# Designing a minibinder for an AsnC family transcriptional regulator

This site on a bacterial AsnC family transcriptional regulator poses a mixed chemical problem: its helices expose hydrophobic side chains right beside acidic ones. A binder has to cover the former without stranding the charges of the latter. Here a 63-residue minibinder meets the site with three β-strands. All binding verdicts come from computed assessments of predicted structures, with nothing measured.

Target sequence: MLDLHDRKILERLAVDARISLKQLAGHVGLSSPSTSERLRKLEERGVIERYGVELNPKLLGHAVQAIVRIRPLPGRSGLVGELLADIAQVGECDRVTGDDCFVARVFVTSIEQLDEVMQPVADHAETSTAIVKSQVVRRRAPPLS

Starting binder: GEFRLLREDGRYYLVYRYYNERKGYPLLLVLELDVDDSSSPEEIERAVERGKRELLARARRAQ

Predicted structure:
């Protein structure tokens, strides 16, 4: 269960994970030792899974982002899942309910690259592609309460 | 590049992940092997070796 202090800690870290312990403690109204102990418990409990960085795909050369829905041919779901996991340009992929469907977010430099990197999957699945026009909401943490 | 042998639904697939130097990014090639669960280990090994040669040749042509 998250109390008010834990929620304030997580909300601040979601915006600025490089905040110092002293600044974070001041922000949430706790001592540095108390704040540090709460962080440790949040990490131990797995509420904080990991620390990472969010990168800008366009500045890495990936001008095109696509959402690809993938329905494997009968008997091919395991193969398709393994292929998707091996394609470097697939940034995330979920298996969703329904007709054994995968939904992948793919980062590529062009439509030509998209077709090329997805071709192995397309040989074993029906695919439907939507090009991302803009991100209305960037990935963020769900509500904490 | 890296080879992986996959088995799915009684079928065997050889997957080759390689970096395409001309294009500047990694790609996958996939080949279904002409073997199944009734094949001997020796038959599977020979099919894998033939498949590796084929996939290397395909990757070389693509570069």
């Amino acid at each position: 269960m998250l109390d008010l202090h834990d929620r304030k800690i997580l909300e601040r870290l979601a915006v600025d994970a490089r905040i110092s312990l002293k600044q974070l403690a001041g922000h949430v109204g706790l001592s540095s030792p108390s704040t540090s102990e709460r962080l440790r418990k949040l990490e131990e409990r797995g509420v904080i899974e990991r620390y990472g960085v969010e990168l800008n795909p366009k500045l890495l050369g990936h001008a095109v982002q696509a959402i690809v829905r993938i329905r494997p041919l009968p008997g091919r779901s395991g193969l398709v899942g393994e292929l998707l996991a091996d394609i470097a340009q697939v940034g995330e992929c979920d298996r969703v309910t329904g007709d054994d469907c995968f939904v992948a977010r793919v980062f590529v430099t062009s439509i030509e690259q998209l077709d090329e990197v997805m071709q192995p999957v397309a040989d074993h699945a029906e695919t439907s592609t939507a090009i991302v026009k803009s991100q209305v909401v960037r990935r963020r943490a769900p509500p904490l309460s | 590049g890296e080879f992986r042998l996959l088995r799915e639904d009684g079928r065997y697939y050889l997957v080759y992940r390689y970096y395409n130097e001309r294009k500047g990014y990694p790609l996958l090639l996939v080949l279904e092997l002409d073997v199944d669960d009734s094949s001997s280990p020796e038959e599977i090994e020979r099919a894998v070796e033939r498949g590796k040669r084929e996939l290397l040749a395909r990757a070389r042509r693509a570069q």

Substitutions are always in the binder. Each mutant is made from, and compared with, the reference: the best design so far, initially the starting binder.

## The third strand and its neighbours

Problem: What happens when the third strand takes Y25R, L27T, L28S and V30F?

Solution: Predicted binding is far weaker. In the reference, these positions touch target L83, D86, I87, Q113, E116 and V117. The mutant cannot be placed reliably, so lost hydrophobic packing is only a plausible explanation.

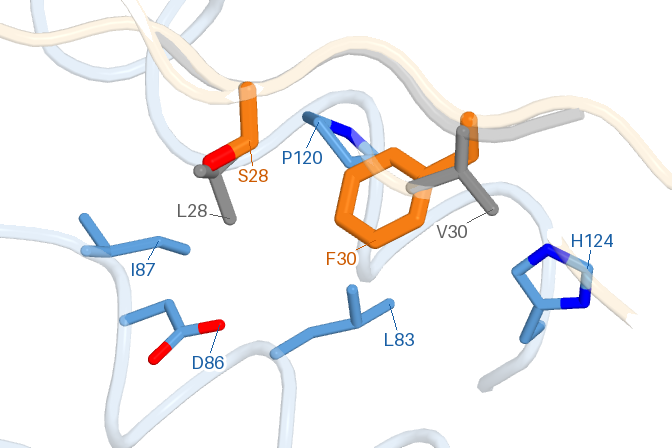
V30F and L28S are overlaid on the reference pose near target L83, D86 and I87, with old side chains gray, new ones orange and target residues blue. The close-ups each come from a single predicted structure, whose polar contacts are dashed; some don't hold up in repeat predictions, and the text doesn't count them.

Problem: How does L27T fare alone?

Solution: It underperforms in silico. Binder L27 rests against target E116 and V117, whereas threonine makes no lasting contact, probably because it is shorter and more polar. The backbone hydrogen bond from binder P26 to target Q89 also disappears.

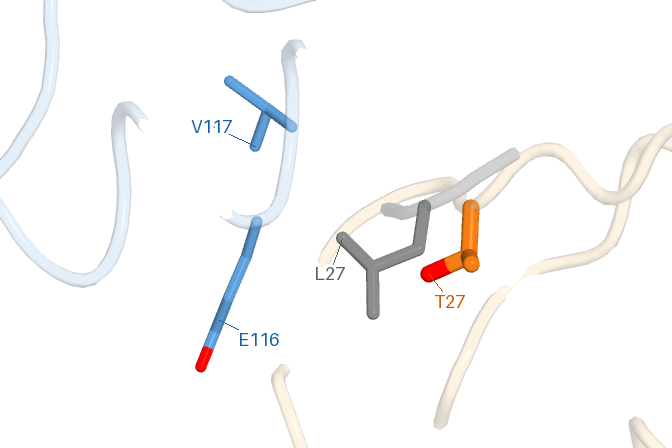
L27T is shown with target E116 and V117.

Problem: What follows from R4Y, Y13E, L27K and L28V, spread across the sheet?

Solution: The set is expected to reduce affinity greatly. It removes the arginine that pairs with target E82 and D86, puts charges where the binder meets target L79 and V117, and shortens residue 28. No dependable pose emerges, and no single substitution can be blamed.

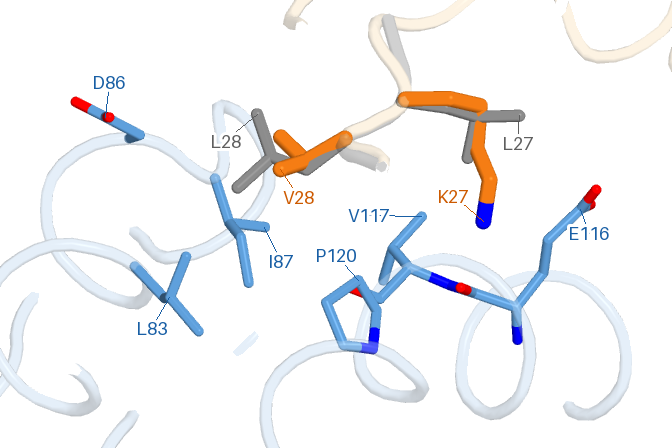
L28V and L27K are overlaid on the reference pose near target I87, E116 and V117.

Problem: What do K23N, in a loop, and nearby Y25H do together?

Solution: This mutant is a poorer predicted binder. Binder K23 forms a salt bridge with target E116, while Y25 hydrogen-bonds to E116 and lies against target Q113 and V117. Asparagine has no stable partner and histidine only hydrogen-bonds to Q113, suggesting that releasing E116 is costly.

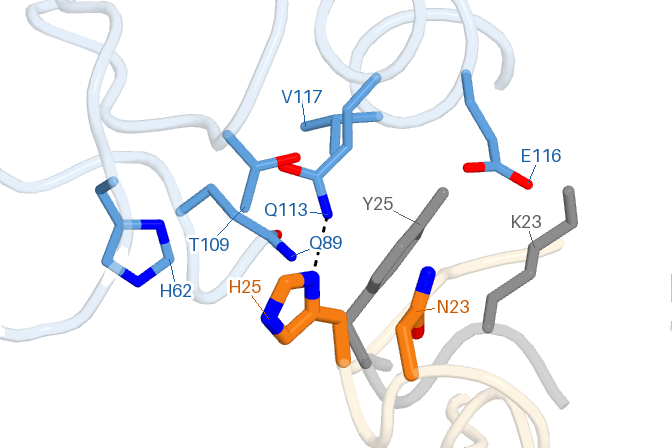
Y25H and K23N appear with target Q113, E116 and V117.

## The sheet against the target's L79 and L83 helix

Problem: How do Y13R on the second strand and V30L on the third compare with the reference?

Solution: Predicted binding is about the same, and neither is kept. Residue 13 still touches target L79, presumably through arginine's hydrocarbon stem, although its charge sits near the similarly charged target R76. Residue 30 still meets target L83.

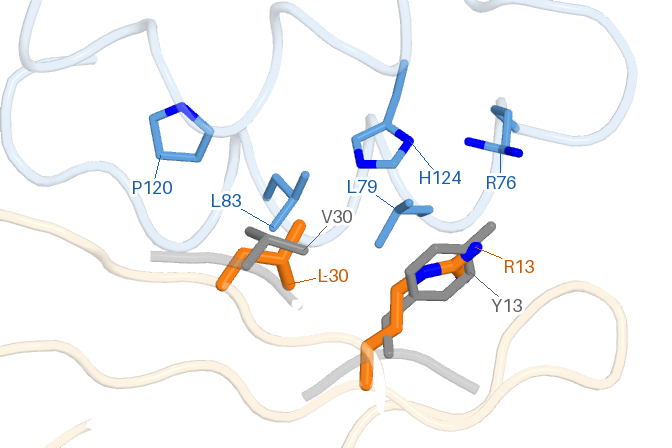
Y13R and V30L appear with target R76, L79 and L83.

Problem: What is the effect of L6F on the first strand?

Solution: It is predicted to boost binding, and the mutant becomes the reference. Leucine reaches only target E82, while phenylalanine also covers G78 and L79. Glycine has no side chain, so the helix probably offers room there for a flat ring.

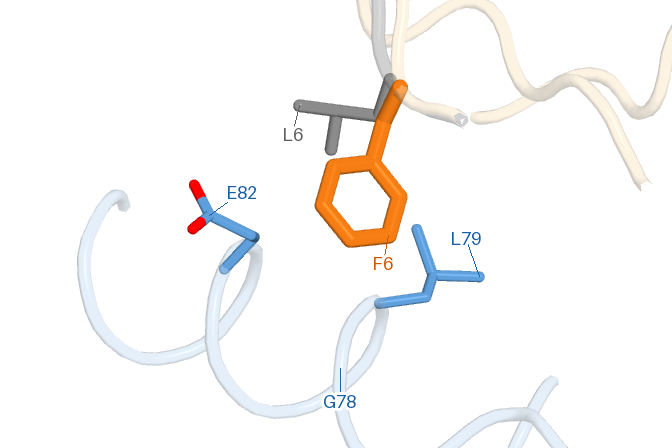
L6F is shown with target G78, L79 and E82.

Problem: What comes of pairing F6K with the loop substitution D9Q?

Solution: The pair is predicted to diminish binding. Lysine gains a salt bridge to target E82 but leaves G78 and L79, and binder R4 loses its own bridge to E82. Binder Q9 settles against target G75, which aspartate only grazes. The mutant seems to give up ring packing merely to exchange one ion pair for another.

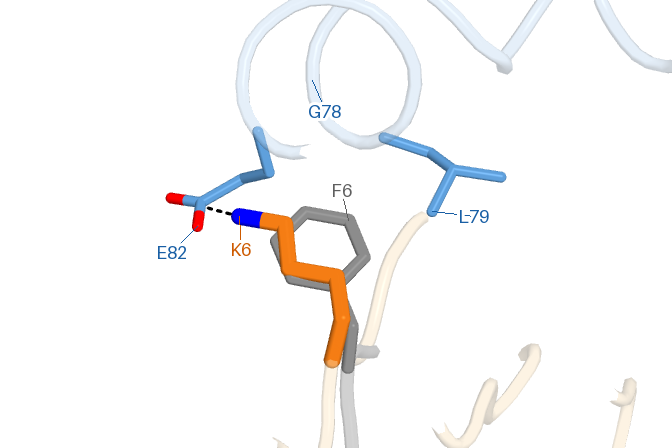
F6K is shown with target G78, L79 and E82.

Problem: How does second-strand V15I fare alongside K23N?

Solution: Predicted binding is weaker. Isoleucine keeps valine's contact with target L83, but target E116 loses both the salt bridge from binder residue 23 and the hydrogen bond from binder Y25. The loop change is the likelier cause, though this pair does not isolate it.

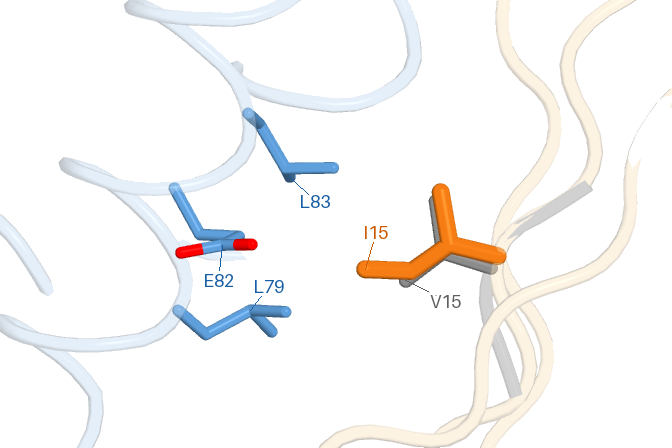
V15I appears with target L79, E82 and L83.

## The outer strands

Problem: What results from F6L, K23R, L28S and L56R?

Solution: The mutant underperforms by a wide margin in silico. Serine trades packing against target L83, D86, I87 and P120 for a hydrogen bond to the D86 backbone, and residue 6 withdraws from target G78 and L79. Binder R23 bridges to target E112 and E116, while helix position 56 stays out of contact. The new polar links apparently cannot repay the lost packing.

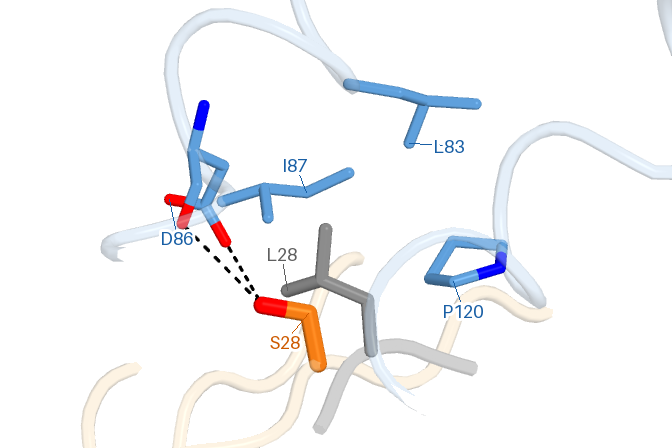
L28S is shown with target L83, D86, I87 and P120.

Problem: What happens with E8L on the first strand and Y25H on the third?

Solution: This is a much poorer predicted binder. Binder E8 hydrogen-bonds to the backbone of target G78 and L79, at the start of a helix, where exposed amide groups suit a carboxylate. Leucine touches both residues but cannot form those bonds. Histidine keeps the hydrogen bond to target E116 but leaves V117, so both substitutions may contribute.

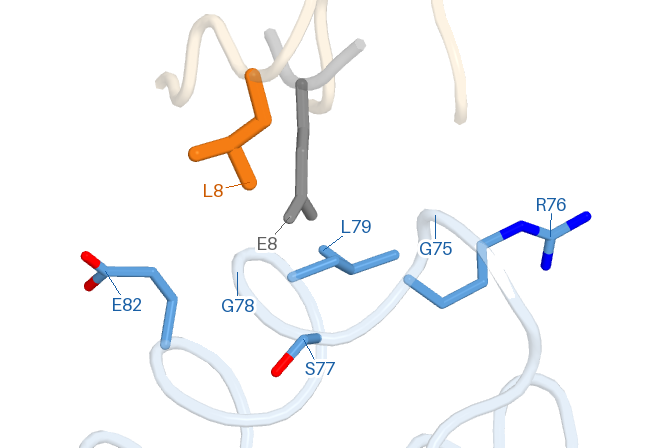
E8L appears with target G75, R76, G78 and L79.

Problem: How does the design respond to Y19F on the second strand with L28V on the third?

Solution: The pair is expected to enhance affinity, and both enter the reference. Valine gives up target L83 but keeps D86, I87 and P120. Binder P26 now touches target A88 and regains its backbone hydrogen bond to Q89, so the smaller, strand-favoring residue may seat the strand better. Residue 19 has no persistent target contact in either form, but could help indirectly.

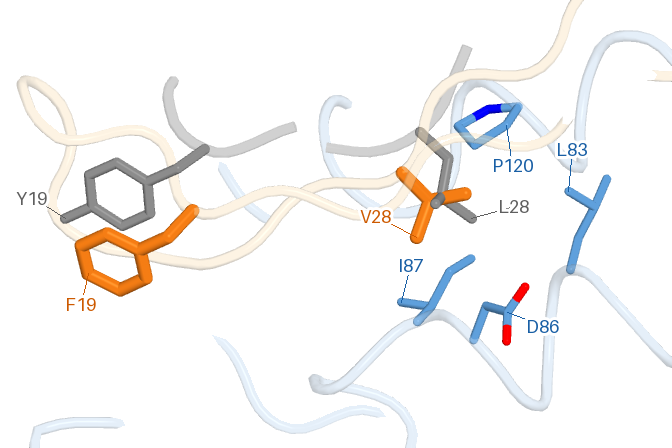
L28V and Y19F are shown with target L83, D86, I87 and P120.

Problem: What do L27I and V28I do to the third strand's fit?

Solution: They are expected to reduce affinity. Residue 28 keeps its partners, but residue 27 loses target E116 and V117, and binder P26 loses target A88 and Q89. Isoleucine and threonine both branch next to the backbone, which suggests that position 27 needs leucine's shape as well as its hydrophobicity.

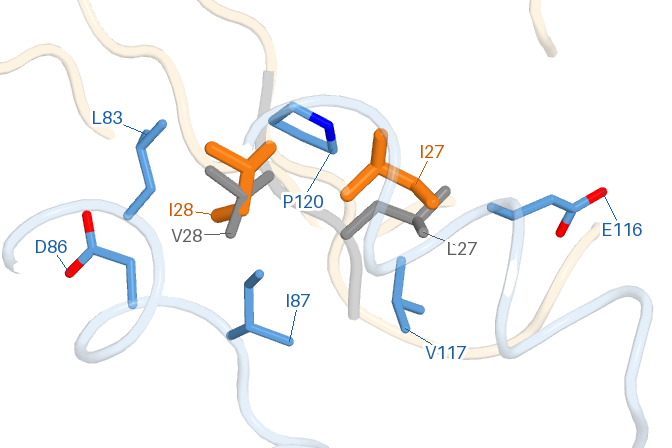
V28I and L27I appear with target I87, E116, V117 and P120.

Problem: What is the combined effect of F6G, E8D, P26S and V30K?

Solution: Predicted binding is much weaker. The set removes the ring, shortens the carboxylate's reach, replaces the proline beside target A88 and puts a charge where valine meets target L83 and P120. Any of these could matter, and the pose is too uncertain to show new contacts.

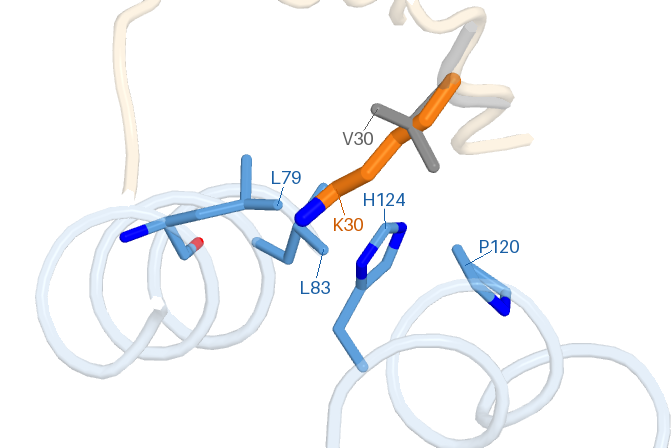
V30K is overlaid on the reference pose near target L83, P120 and H124.

## The binder's helix and loop

Problem: Does L55H, in the binder's helix, change the picture?

Solution: It performs about equally in silico and is not carried forward. Neither leucine nor histidine holds a target contact, which probably explains the indifference.

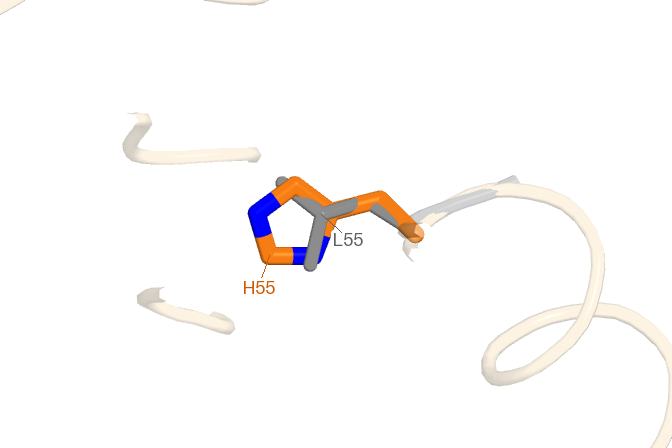
L55H is shown with no target residue near enough to draw.

Problem: What does K23N do by itself?

Solution: It is predicted to diminish binding sharply. Lysine's salt bridge and packing with target E116 vanish, and binder Y25 loses its hold on that glutamate too. The long, positive side chain may therefore both pair with E116 and help position the tyrosine.

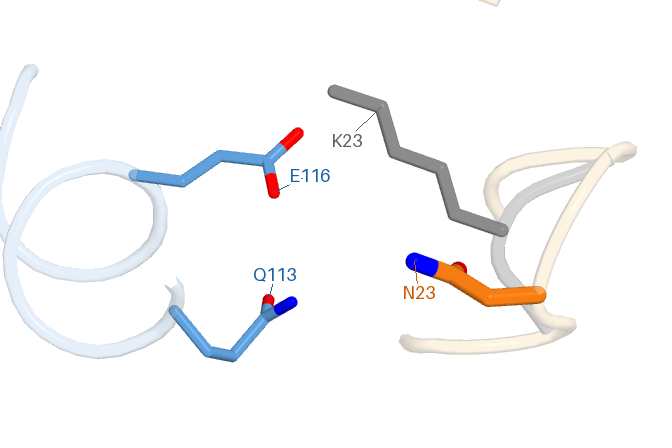
K23N appears with target Q113 and E116.

## The first and second strands

Problem: How do R4K, R11K, Y13F and V15I fare together?

Solution: The mutant outperforms the reference in silico and replaces it. Binder K4 keeps the salt bridges to target E82 and D86 and adds packing against E82, while K11 remains near the like charge of target R76. Binder F13 reaches target R76 as well as L79, I15 reaches E82 as well as L83, and binder R17 gains a salt bridge to D86. Broader coverage of this helix may explain the gain, but no substitution earns sole credit.

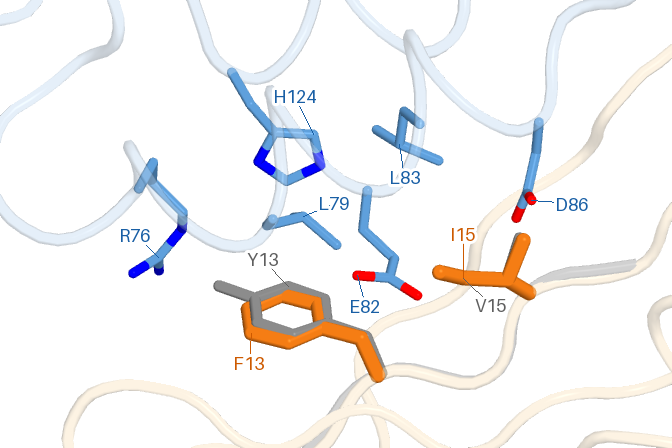
Y13F and V15I are shown with target R76, L79, E82 and L83.

## The whole interface

The best design overall carries R4K, L6F, R11K, Y13F, V15I, Y19F and L28V. It is a far better predicted binder than the starting design, and its interface is modelled with confidence.

Final binder: GEFKLFREDGKYFLIYRYFNERKGYPLVLVLELDVDDSSSPEEIERAVERGKRELLARARRAQ

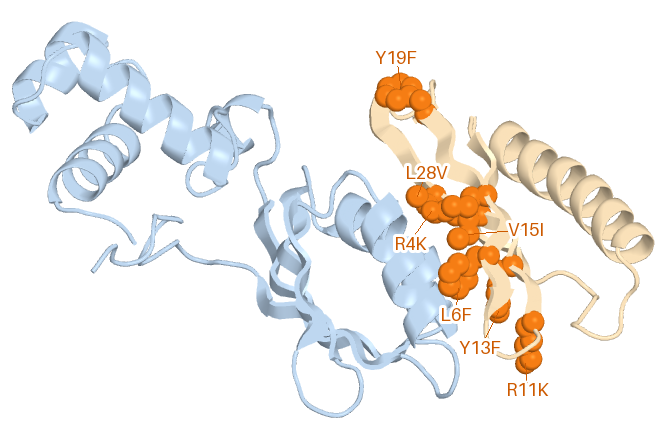
The final complex shows the target in pale blue and the binder in pale orange, with side chains that differ from the start as orange spheres.

The predictions favor a hydrophobic sheet face: phenylalanine at binder position 6 over target G78 and L79, leucine at 27 against target V117, and a compact nonpolar residue at 28 by target I87 and P120. Binder F13, I15 and V30 cover target L79 and L83, with some latitude at 13 and 30.

Around that face, they favor matched polar partners: glutamate at 8 for the backbone at the target helix's start, positive residues at 4 and 17 for target E82 and D86, and K23 with Y25 for target E116. They argue against asparagine at 23 and threonine at 27. Less directly, combined substitutions caution against isoleucine at 27, serine at 28, histidine at 25, and removing the ring at 6 or the carboxylate at 8.